# Side-chain replacements in a minibinder against a SYLF domain protein

The target was a lipid-binding SYLF domain-containing protein from Flavobacteriaceae, possibly a single domain of it. Its binding site comprised helices near the N-terminus, several strands and their neighbouring loops.

Target sequence: MKNLKKYGFMIFILSLVFNLDVNAQSKDQKDFIKDKDKETLVIDARYAMEELRENNADVARLADDAYGYVVFPNVGKGAFIAGGAAGNGVVYQGGEQIGWAQLRQVDVGLQIGGEAFREAIFFQTKQDLEEFKSGELEFTGGVSAVAITEGASRSVNFEDGMAVVTMPKGGAMIEISVGGQKFKYKDK

The binder had 67 residues, arranged as two helices joined by a long loop.

Starting sequence: PSIEELARMLMEDMAKAAMEQFKKLSADPNDDDDPDWDKEYNDDFMEILEELQEKAEEILIKYAELA

Here is the predicted structure of the unmutated complex.
């Protein structure tokens, strides 16, 4: 009985390795980080924030109350066990765009198909936004992001000057571990 | 080791590898006028992810052999 469970575990792990190799040969695996023209990015960011506000009252309040925020409307996530995510974003202050951003995430997790999600970060004060703009902001380990889903009410509040929310755009993912998220900023 | 113990050890090794690769991301100050800003950023990032993928495969094989 114990040996049968260990053989099952071994076969499961080997099947994950096989799926990793198949996905590594995929064109989509190498191209999951997508470039977008800036006009499309701005349109998508406005839509993403509208969707977030419509699906969560705390997000709507944070969008009105925050000193600034960044929206990543289309963060691409690869379809493999080890990898990460990347996306382009739009940075706002006082309701007006002030710049552009990039997100990079390193993680380990099980994924089915190419995944995209939205992420928004709300900055409570000017200093919080300036830290993001400086490129010094990182999220490491267990990032406290609140997942926004249709029909579920989730509380969202500032923690240490920031509130982080995500909204899946489809697909399924089982994460084993997240190494972190890093950001880059450029003025408009 | 039990299946639960093997799974925990696997997760710990994966988390360590992910953090190690994350630390390789350079903290790039906000440079203006880089003509390939998005492209170079993506190419360096893909190399980090490709290395993590190789490490993850090695870790998975390690625990398949230990089982």
């Amino acid at each position: 009985m114990k040996n049968l469970k260990k053989y099952g575990f071994m076969i499961f792990i080997l099947s994950l390795v096989f799926n990793l190799d198949v996905n590594a040969q995929s064109k989509d695996q190498k191209d999951f980080i997508k470039d977008k023209d800036k006009e499309t990015l701005v349109i998508d960011a406005r839509y993403a924030m509208e969707e977030l506000r419509e699906n969560n009252a705390d997000v709507a309040r944070l969008a009105d109350d925050a000193y600034g925020y960044v929206v990543f409307p289309n963060v691409g996530k690869g379809a493999f066990i080890a990898g990460g995510a990347a996306g382009n974003g739009v940075v706002y202050q006082g309701g007006e765009q002030i710049g552009w951003a990039q997100l990079r995430q390193v993680d380990v997790g099980l994924q089915i198909g190419g995944e995209a999600f939205r992420e928004a970060i709300f900055f409570q004060t000017k200093q919080d936004l300036e830290e993001f703009k400086s490129g010094e902001l990182e999220f490491t380990g267990g990032v406290s992001a609140v997942a926004i889903t249709e029909g579920a009410s989730r509380s969202v509040n500032f923690e240490d000057g920031m509130a982080v929310v995500t909204m899946p755009k489809g697909g399924a993912m089982i994460e084993i571990s997240v190494g972190g998220q890093k950001f880059k900023y450029k003025d408009k | 080791p039990s299946i639960e113990e093997l799974a925990r050890m696997l997760m710990e090794d994966m988390a360590k590898a992910a953090m190690e690769q994350f630390k390789k991301l350079s903290a790039d100050p906000n440079d203006d006028d880089d003509p390939d800003w998005d492209k170079e950023y993506n190419d360096d990032f893909m190399e980090i992810l490709e290395e993590l993928q190789e490490k993850a495969e090695e870790i998975l094989i390690k625990y398949a052999e230990l089982a």

Each step made one or two replacements in the running best and was compared with it. All structures and binding changes described here were predicted by a computational model, not observed experimentally.

## The second helix

Step 1 made E57K. Binder E57 had rested against target L20, close to the like charge of target D21. With this replacement, predicted binding improved, and the variant became the running best. K57 touched target V17 and formed a salt bridge with D21, so the gain probably came from turning a repulsion into an attraction.

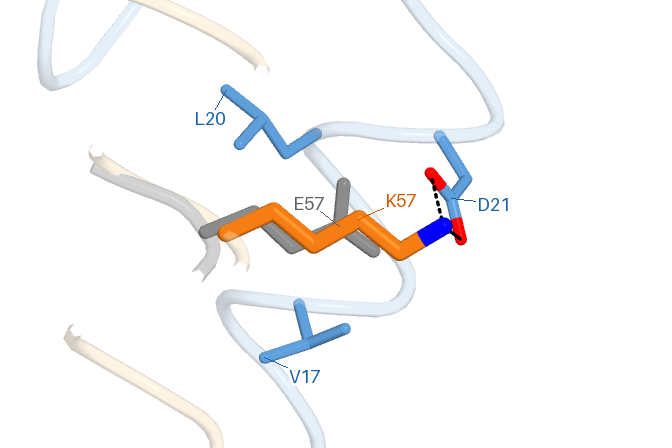
E57K beside target V17, L20 and D21, with the old side chain gray, the new one orange and target residues blue. Each close-up shows one of several predicted models, with close polar atoms joined by dashes; the description keeps to bonds found in a majority of the models.

Step 2 made F45L, replacing a ring that lay against target strand residues A85 and R104. Once leucine was in place, the binder was predicted to bind more loosely, and F45 was retained. L45 touched target F32 instead, suggesting that the smaller, branched side chain could not stand in for the ring on the strands.

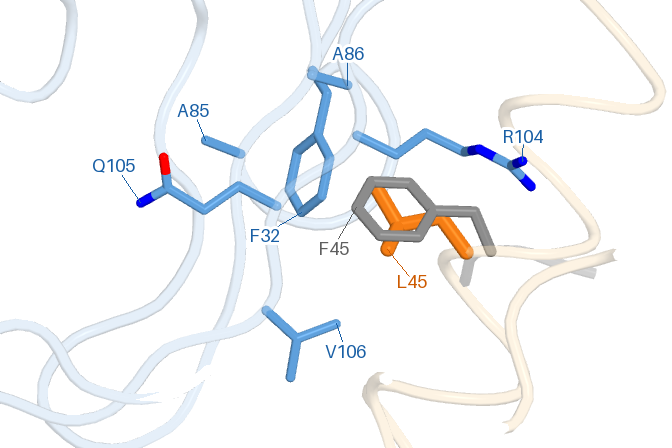
F45L with target F32, A85 and R104.

## The connecting loop and its flanking helices

Step 3 made E40H in the loop. Binder E40 had touched target G87 and N88, hydrogen bonding to the N88 backbone and, through its own backbone, to target R104. The variant showed essentially unchanged computed binding and was not kept. H40 contacted target I33, A86 and G87 and still bonded to N88 and R104, apparently an even exchange.

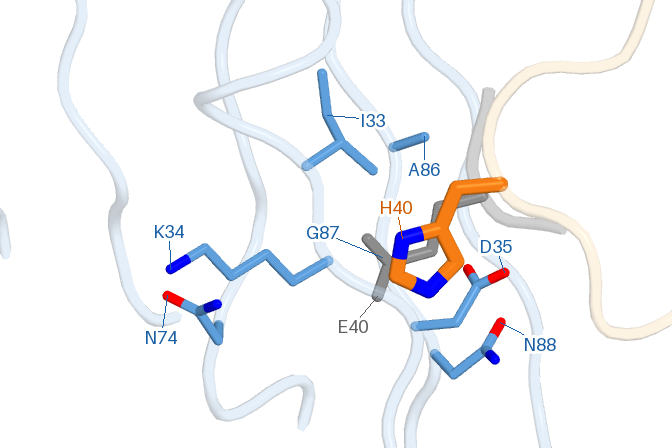
E40H among target I33, A86, G87 and N88.

Step 4 made M19Y in the first helix, where methionine had contacted target T140 and G179. The variant was predicted to bind about as strongly, and M19 stayed. Y19 touched only T140 while binder F22 picked up G179, so the binder seemed to cover much the same surface.

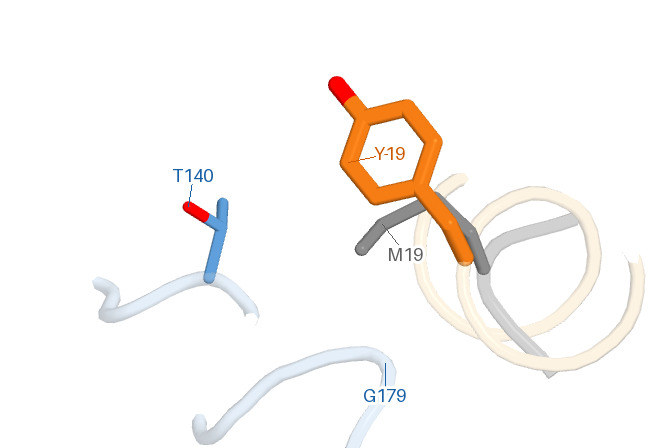
M19Y next to target T140 and G179.

Step 5 made L49K in the second helix. The leucine had lain over target G83 and G84. After this replacement, the modelled binder held the target far more loosely than the running best did, and the variant was discarded. No reliable bound arrangement emerged, so new contacts could not be assigned. Glycines allow close approach to the backbone, and burying a charge there was plausibly costly.

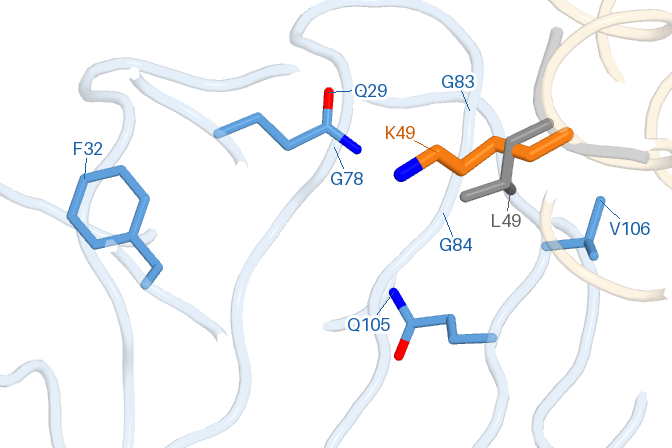
L49K with target F32, G83 and G84.

Step 6 combined D28L and E40P in the loop. Binder D28 had made no consistent contact, whereas E40 engaged target G87, N88 and R104. Given both replacements, the variant was expected to surpass the running best in binding, and both were carried forward. The L28 backbone bonded to target K182, and P40 rested on target A86 while keeping the backbone bond to R104. Binder L25, D32 and W37 gained backbone bonds to target K182, K186 and K184, respectively. The loop may have settled better along that strand, although neither replacement could be credited alone.

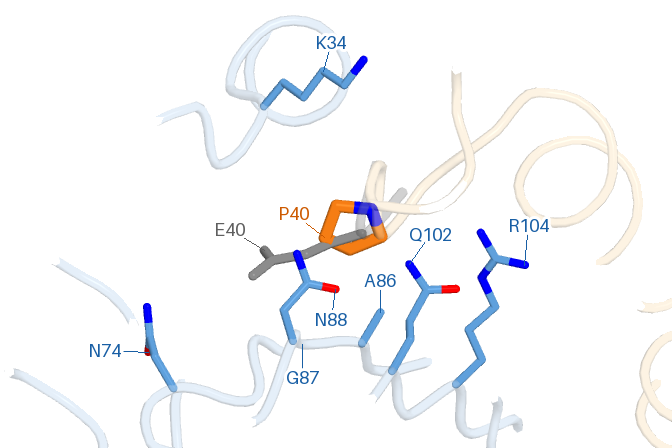
E40P near target A86, G87, N88 and R104.

Step 7 paired A18L in the first helix with D38S in the loop. Binder A18 had only grazed target V106, D107, V108 and G179, and the D38 backbone bonded to target N88. For this pair, predicted binding worsened, and neither was kept. L18 contacted target D107, V108, V178 and G179, and S38 preserved the N88 bond, but binder D32 and W37 lost their bonds to target K186 and K184. Those losses may have outweighed the added packing, with either replacement potentially responsible.

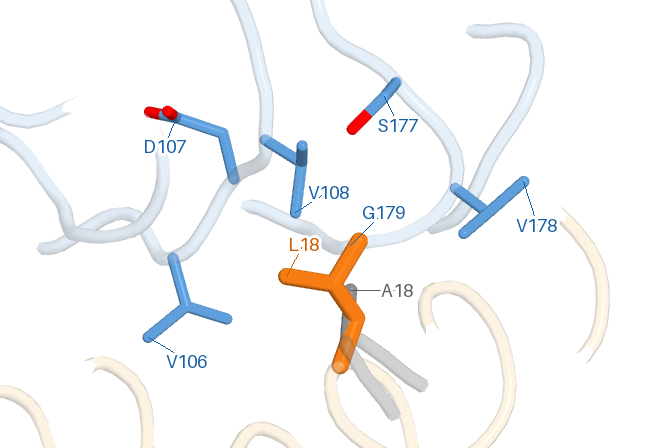
A18L among target D107, V108, V178 and G179.

Step 8 paired L6F in the first helix with L28Y in the loop. Binder L6 had touched target F9, and the L28 backbone bonded to target K182. With both aromatics installed, the binder was computed to bind more loosely, so the leucines remained. Both interactions survived, and binder N30 left target K184 while other contacts formed. These mixed changes did not clearly explain the decline.

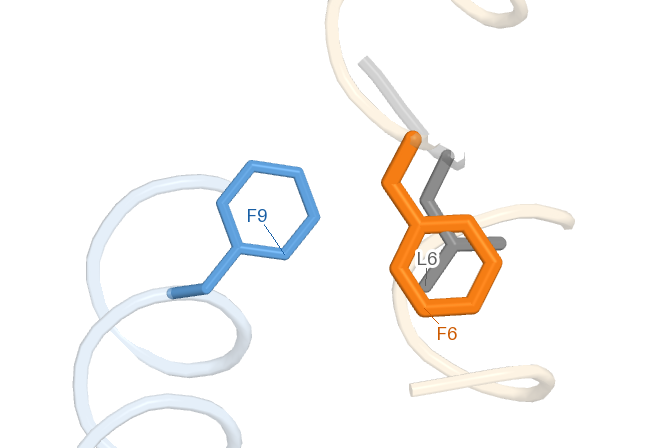
L6F beside target F9.

## The target-facing sides of the helices

Step 9 made M46E, at a second-helix position with no persistent target contact in the running best. The variant showed about the same predicted binding and was set aside. E46 formed a salt bridge with target K30, but such a pair may barely repay the cost of displacing water from both charges.

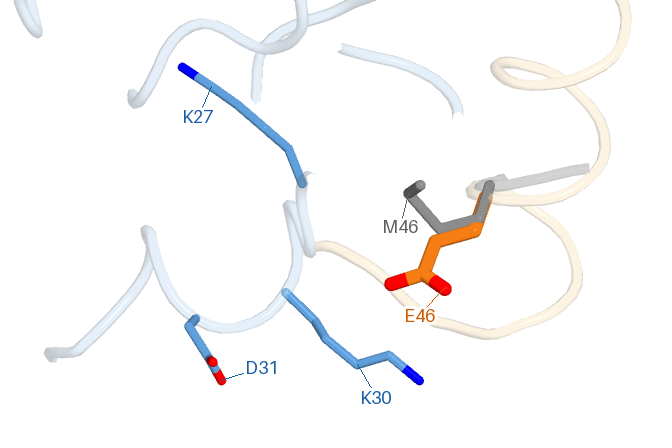
M46E near target K27, K30 and D31.

Step 10 made A15L in the first helix, where alanine had lightly brushed target V108 and S177. The variant was expected to bind about as strongly, and A15 stayed. L15 rested against S177, a small polar residue that presumably offered little hydrophobic surface to bury.

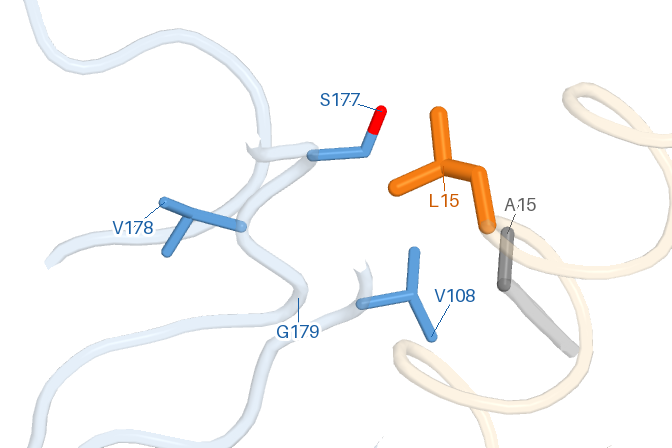
A15L with target V108 and S177.

Step 11 made A64Y near the end of the second helix, where alanine had contacted target I13. Afterwards, the modelled binder held on about as tightly as the running best, which was retained. Y64 spread across target M10, I13 and L14. The contacts did not reveal why this broader coverage brought no benefit.

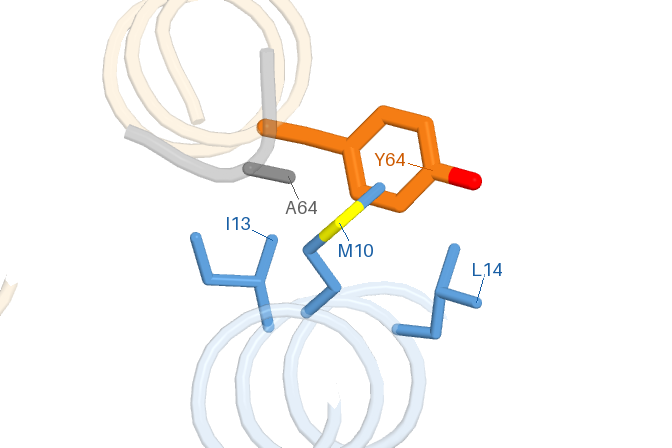
A64Y against target M10, I13 and L14.

Step 12 made A18K, replacing the first-helix alanine that skimmed target V106, D107, V108 and G179. Given this replacement, the variant was expected to bind better than the running best, and it took that place. K18 lay along V106, D107 and V108 and formed a salt bridge with D107. Lysine appeared to suit this mixed patch, offering a hydrocarbon stem to the valines and a positive tip to the aspartate.

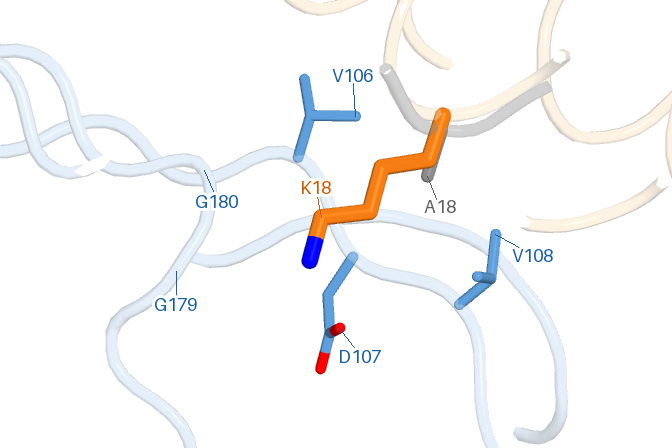
A18K with target V106, D107 and V108.

Step 13 combined D43E and Q53E in the second helix. Binder D43 had formed a salt bridge with target K30, and Q53 had touched target L20. Here predicted binding deteriorated, and the pair was dropped. E43 made no lasting contact, while E53 stayed on L20. The lost bridge or the new negative charge in the vicinity of target D21 could have been responsible, but the two were not separated.

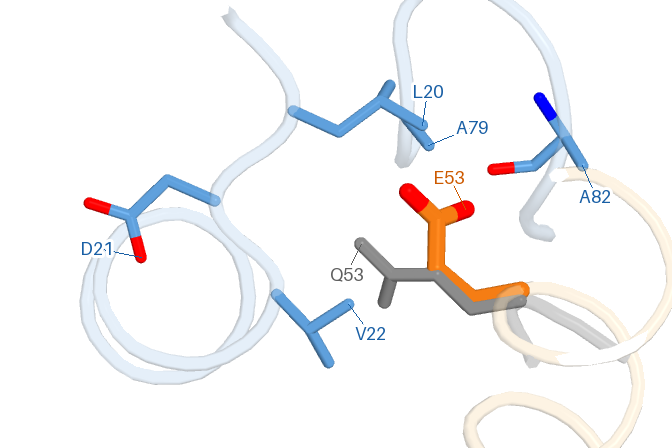
Q53E near target L20 and D21.

Step 14 combined F45E with A67L at the binder's C-terminus. F45 had leaned on target R104, and A67 on target F9. Once both were introduced, the binder was predicted to bind far more loosely, and neither was retained. E45 formed a salt bridge with R104 and L67 reached target K6, F9 and M10, but the binder shifted, and its F22, L25 and N30 each lost a contact. Removal of the ring was a plausible cause in view of F45L, although A67L may have contributed.

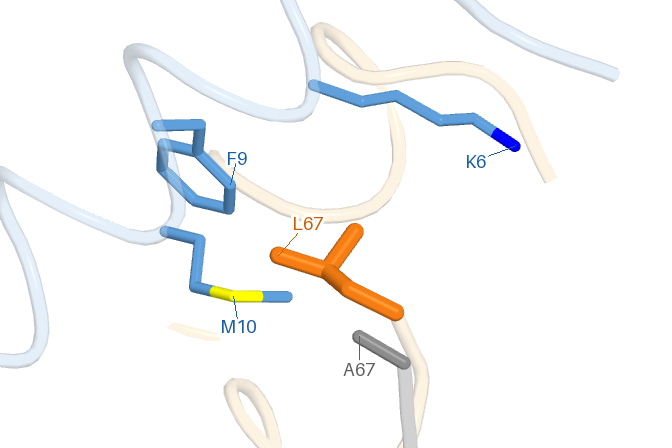
A67L beside target K6, F9 and M10.

## The target strands and adjoining surfaces

Step 15 made W37Q in the binder loop. The tryptophan had spanned target W100, A101, K184, Y185 and K186, with backbone bonds to target Q102 and K184. The variant showed poorer computed binding, and W37 was kept. Q37 preserved only the Q102 bond, and binder N30 and D32 also lost their strand contacts. The broad indole ring probably both covered the two strands and steadied the surrounding loop.

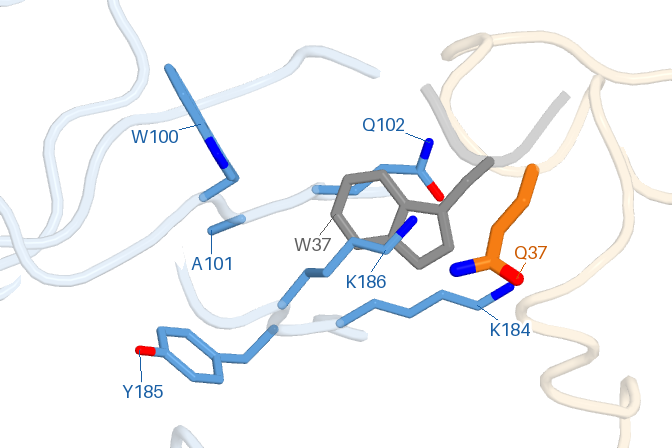
W37Q among target W100, A101, Q102, K184, Y185 and K186.

Step 16 made L25Q in the first helix, where leucine had nestled against target R104, V106 and K182. The variant was predicted to bind much less strongly and was rejected. Q25 touched only K182, and binder W37 lost its backbone bond to target K184. The valine and the stems of the two basic residues likely formed a nonpolar seat ill suited to an amide.

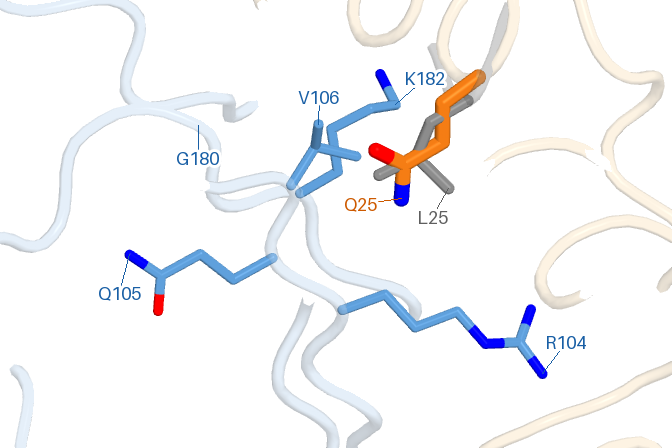
L25Q with target R104, V106 and K182.

Step 17 made K18M, replacing the lysine that contacted target V106 and V108 and paired with target D107. After this replacement, the modelled binder held on more loosely than the running best, so K18 remained. M18 touched all three, plus target V178 and G179, but lacked the salt bridge. As with the leucine-containing variant, wider nonpolar contact brought no advantage, pointing to charge as the useful property here.

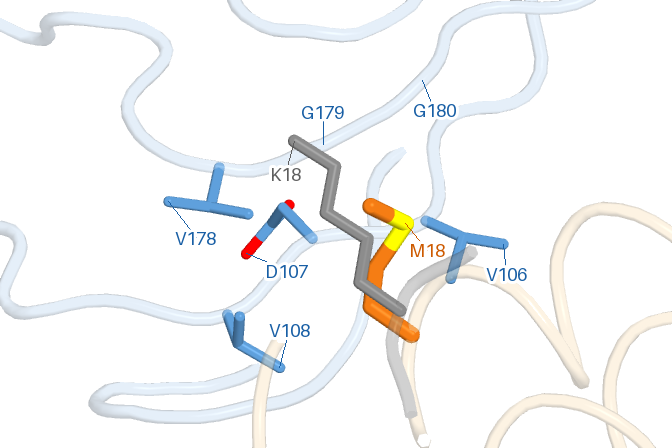
K18M among target V106, D107, V108, V178 and G179.

Step 18 combined P40H and N42W in the loop. Binder P40 had contacted target I33 and A86 and made a backbone bond to target R104, which N42 scarcely reached. Given this pair, the variant was expected to fall far short of the running best in binding and was not kept. H40 had no stable contact, W42 lay against target Q29, F32 and I33, and binder D32 and W37 lost strand interactions. The loop had probably been displaced. Histidine had been tolerated in place of E40, but in an earlier background, so the loss could not be assigned to either replacement.

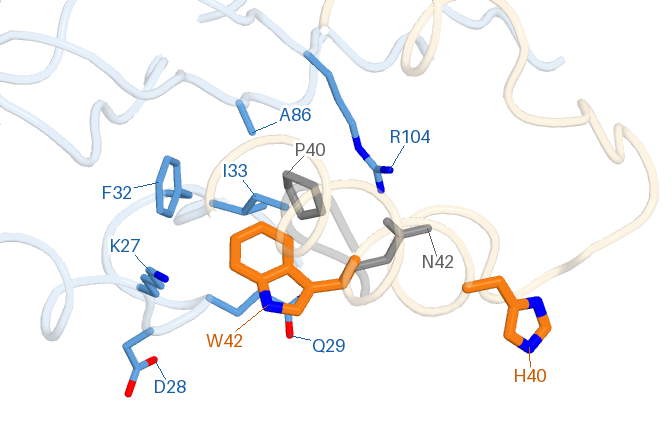
P40H and N42W with target Q29, F32, I33, A86 and R104.

## The interface as a whole

The best design overall was that of step 12, carrying A18K, D28L, E40P and E57K. Its predicted binding was far better than that of the start, and its interface was modelled with confidence.

Final sequence: PSIEELARMLMEDMAKAKMEQFKKLSALPNDDDDPDWDKPYNDDFMEILEELQEKAKEILIKYAELA

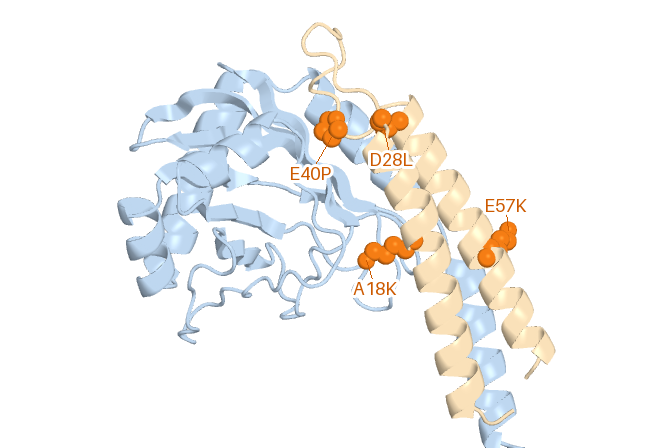
The final complex, with the target pale blue, the binder pale orange and side chains differing from the start as orange spheres.

The predictions favored a binder anchored by nonpolar side chains: a large aromatic at position 37 across the target strands, leucine at 25 against target R104, V106 and K182, phenylalanine at 45 on R104, and leucine at 49 over target G83 and G84. They also favored L28 and P40, taken together, in a loop that held the strands through backbone hydrogen bonds. Binder I3, F22, L52 and L60 contributed further packing but were not varied.

Positive charge was favored at binder position 18, opposite target D107, and at 57, near target D21, although the latter salt bridge was absent from the final model. Keeping D43 and Q53 was preferred to replacing both with glutamate. Extra bulk at 15, 19 or 64 and a new salt bridge at 46 brought no predicted gain. On these predictions, the changes to avoid were polar or charged replacements of the nonpolar anchors, loss of the charge at 18, and added contacts that came at the expense of the loop's hold on the strands.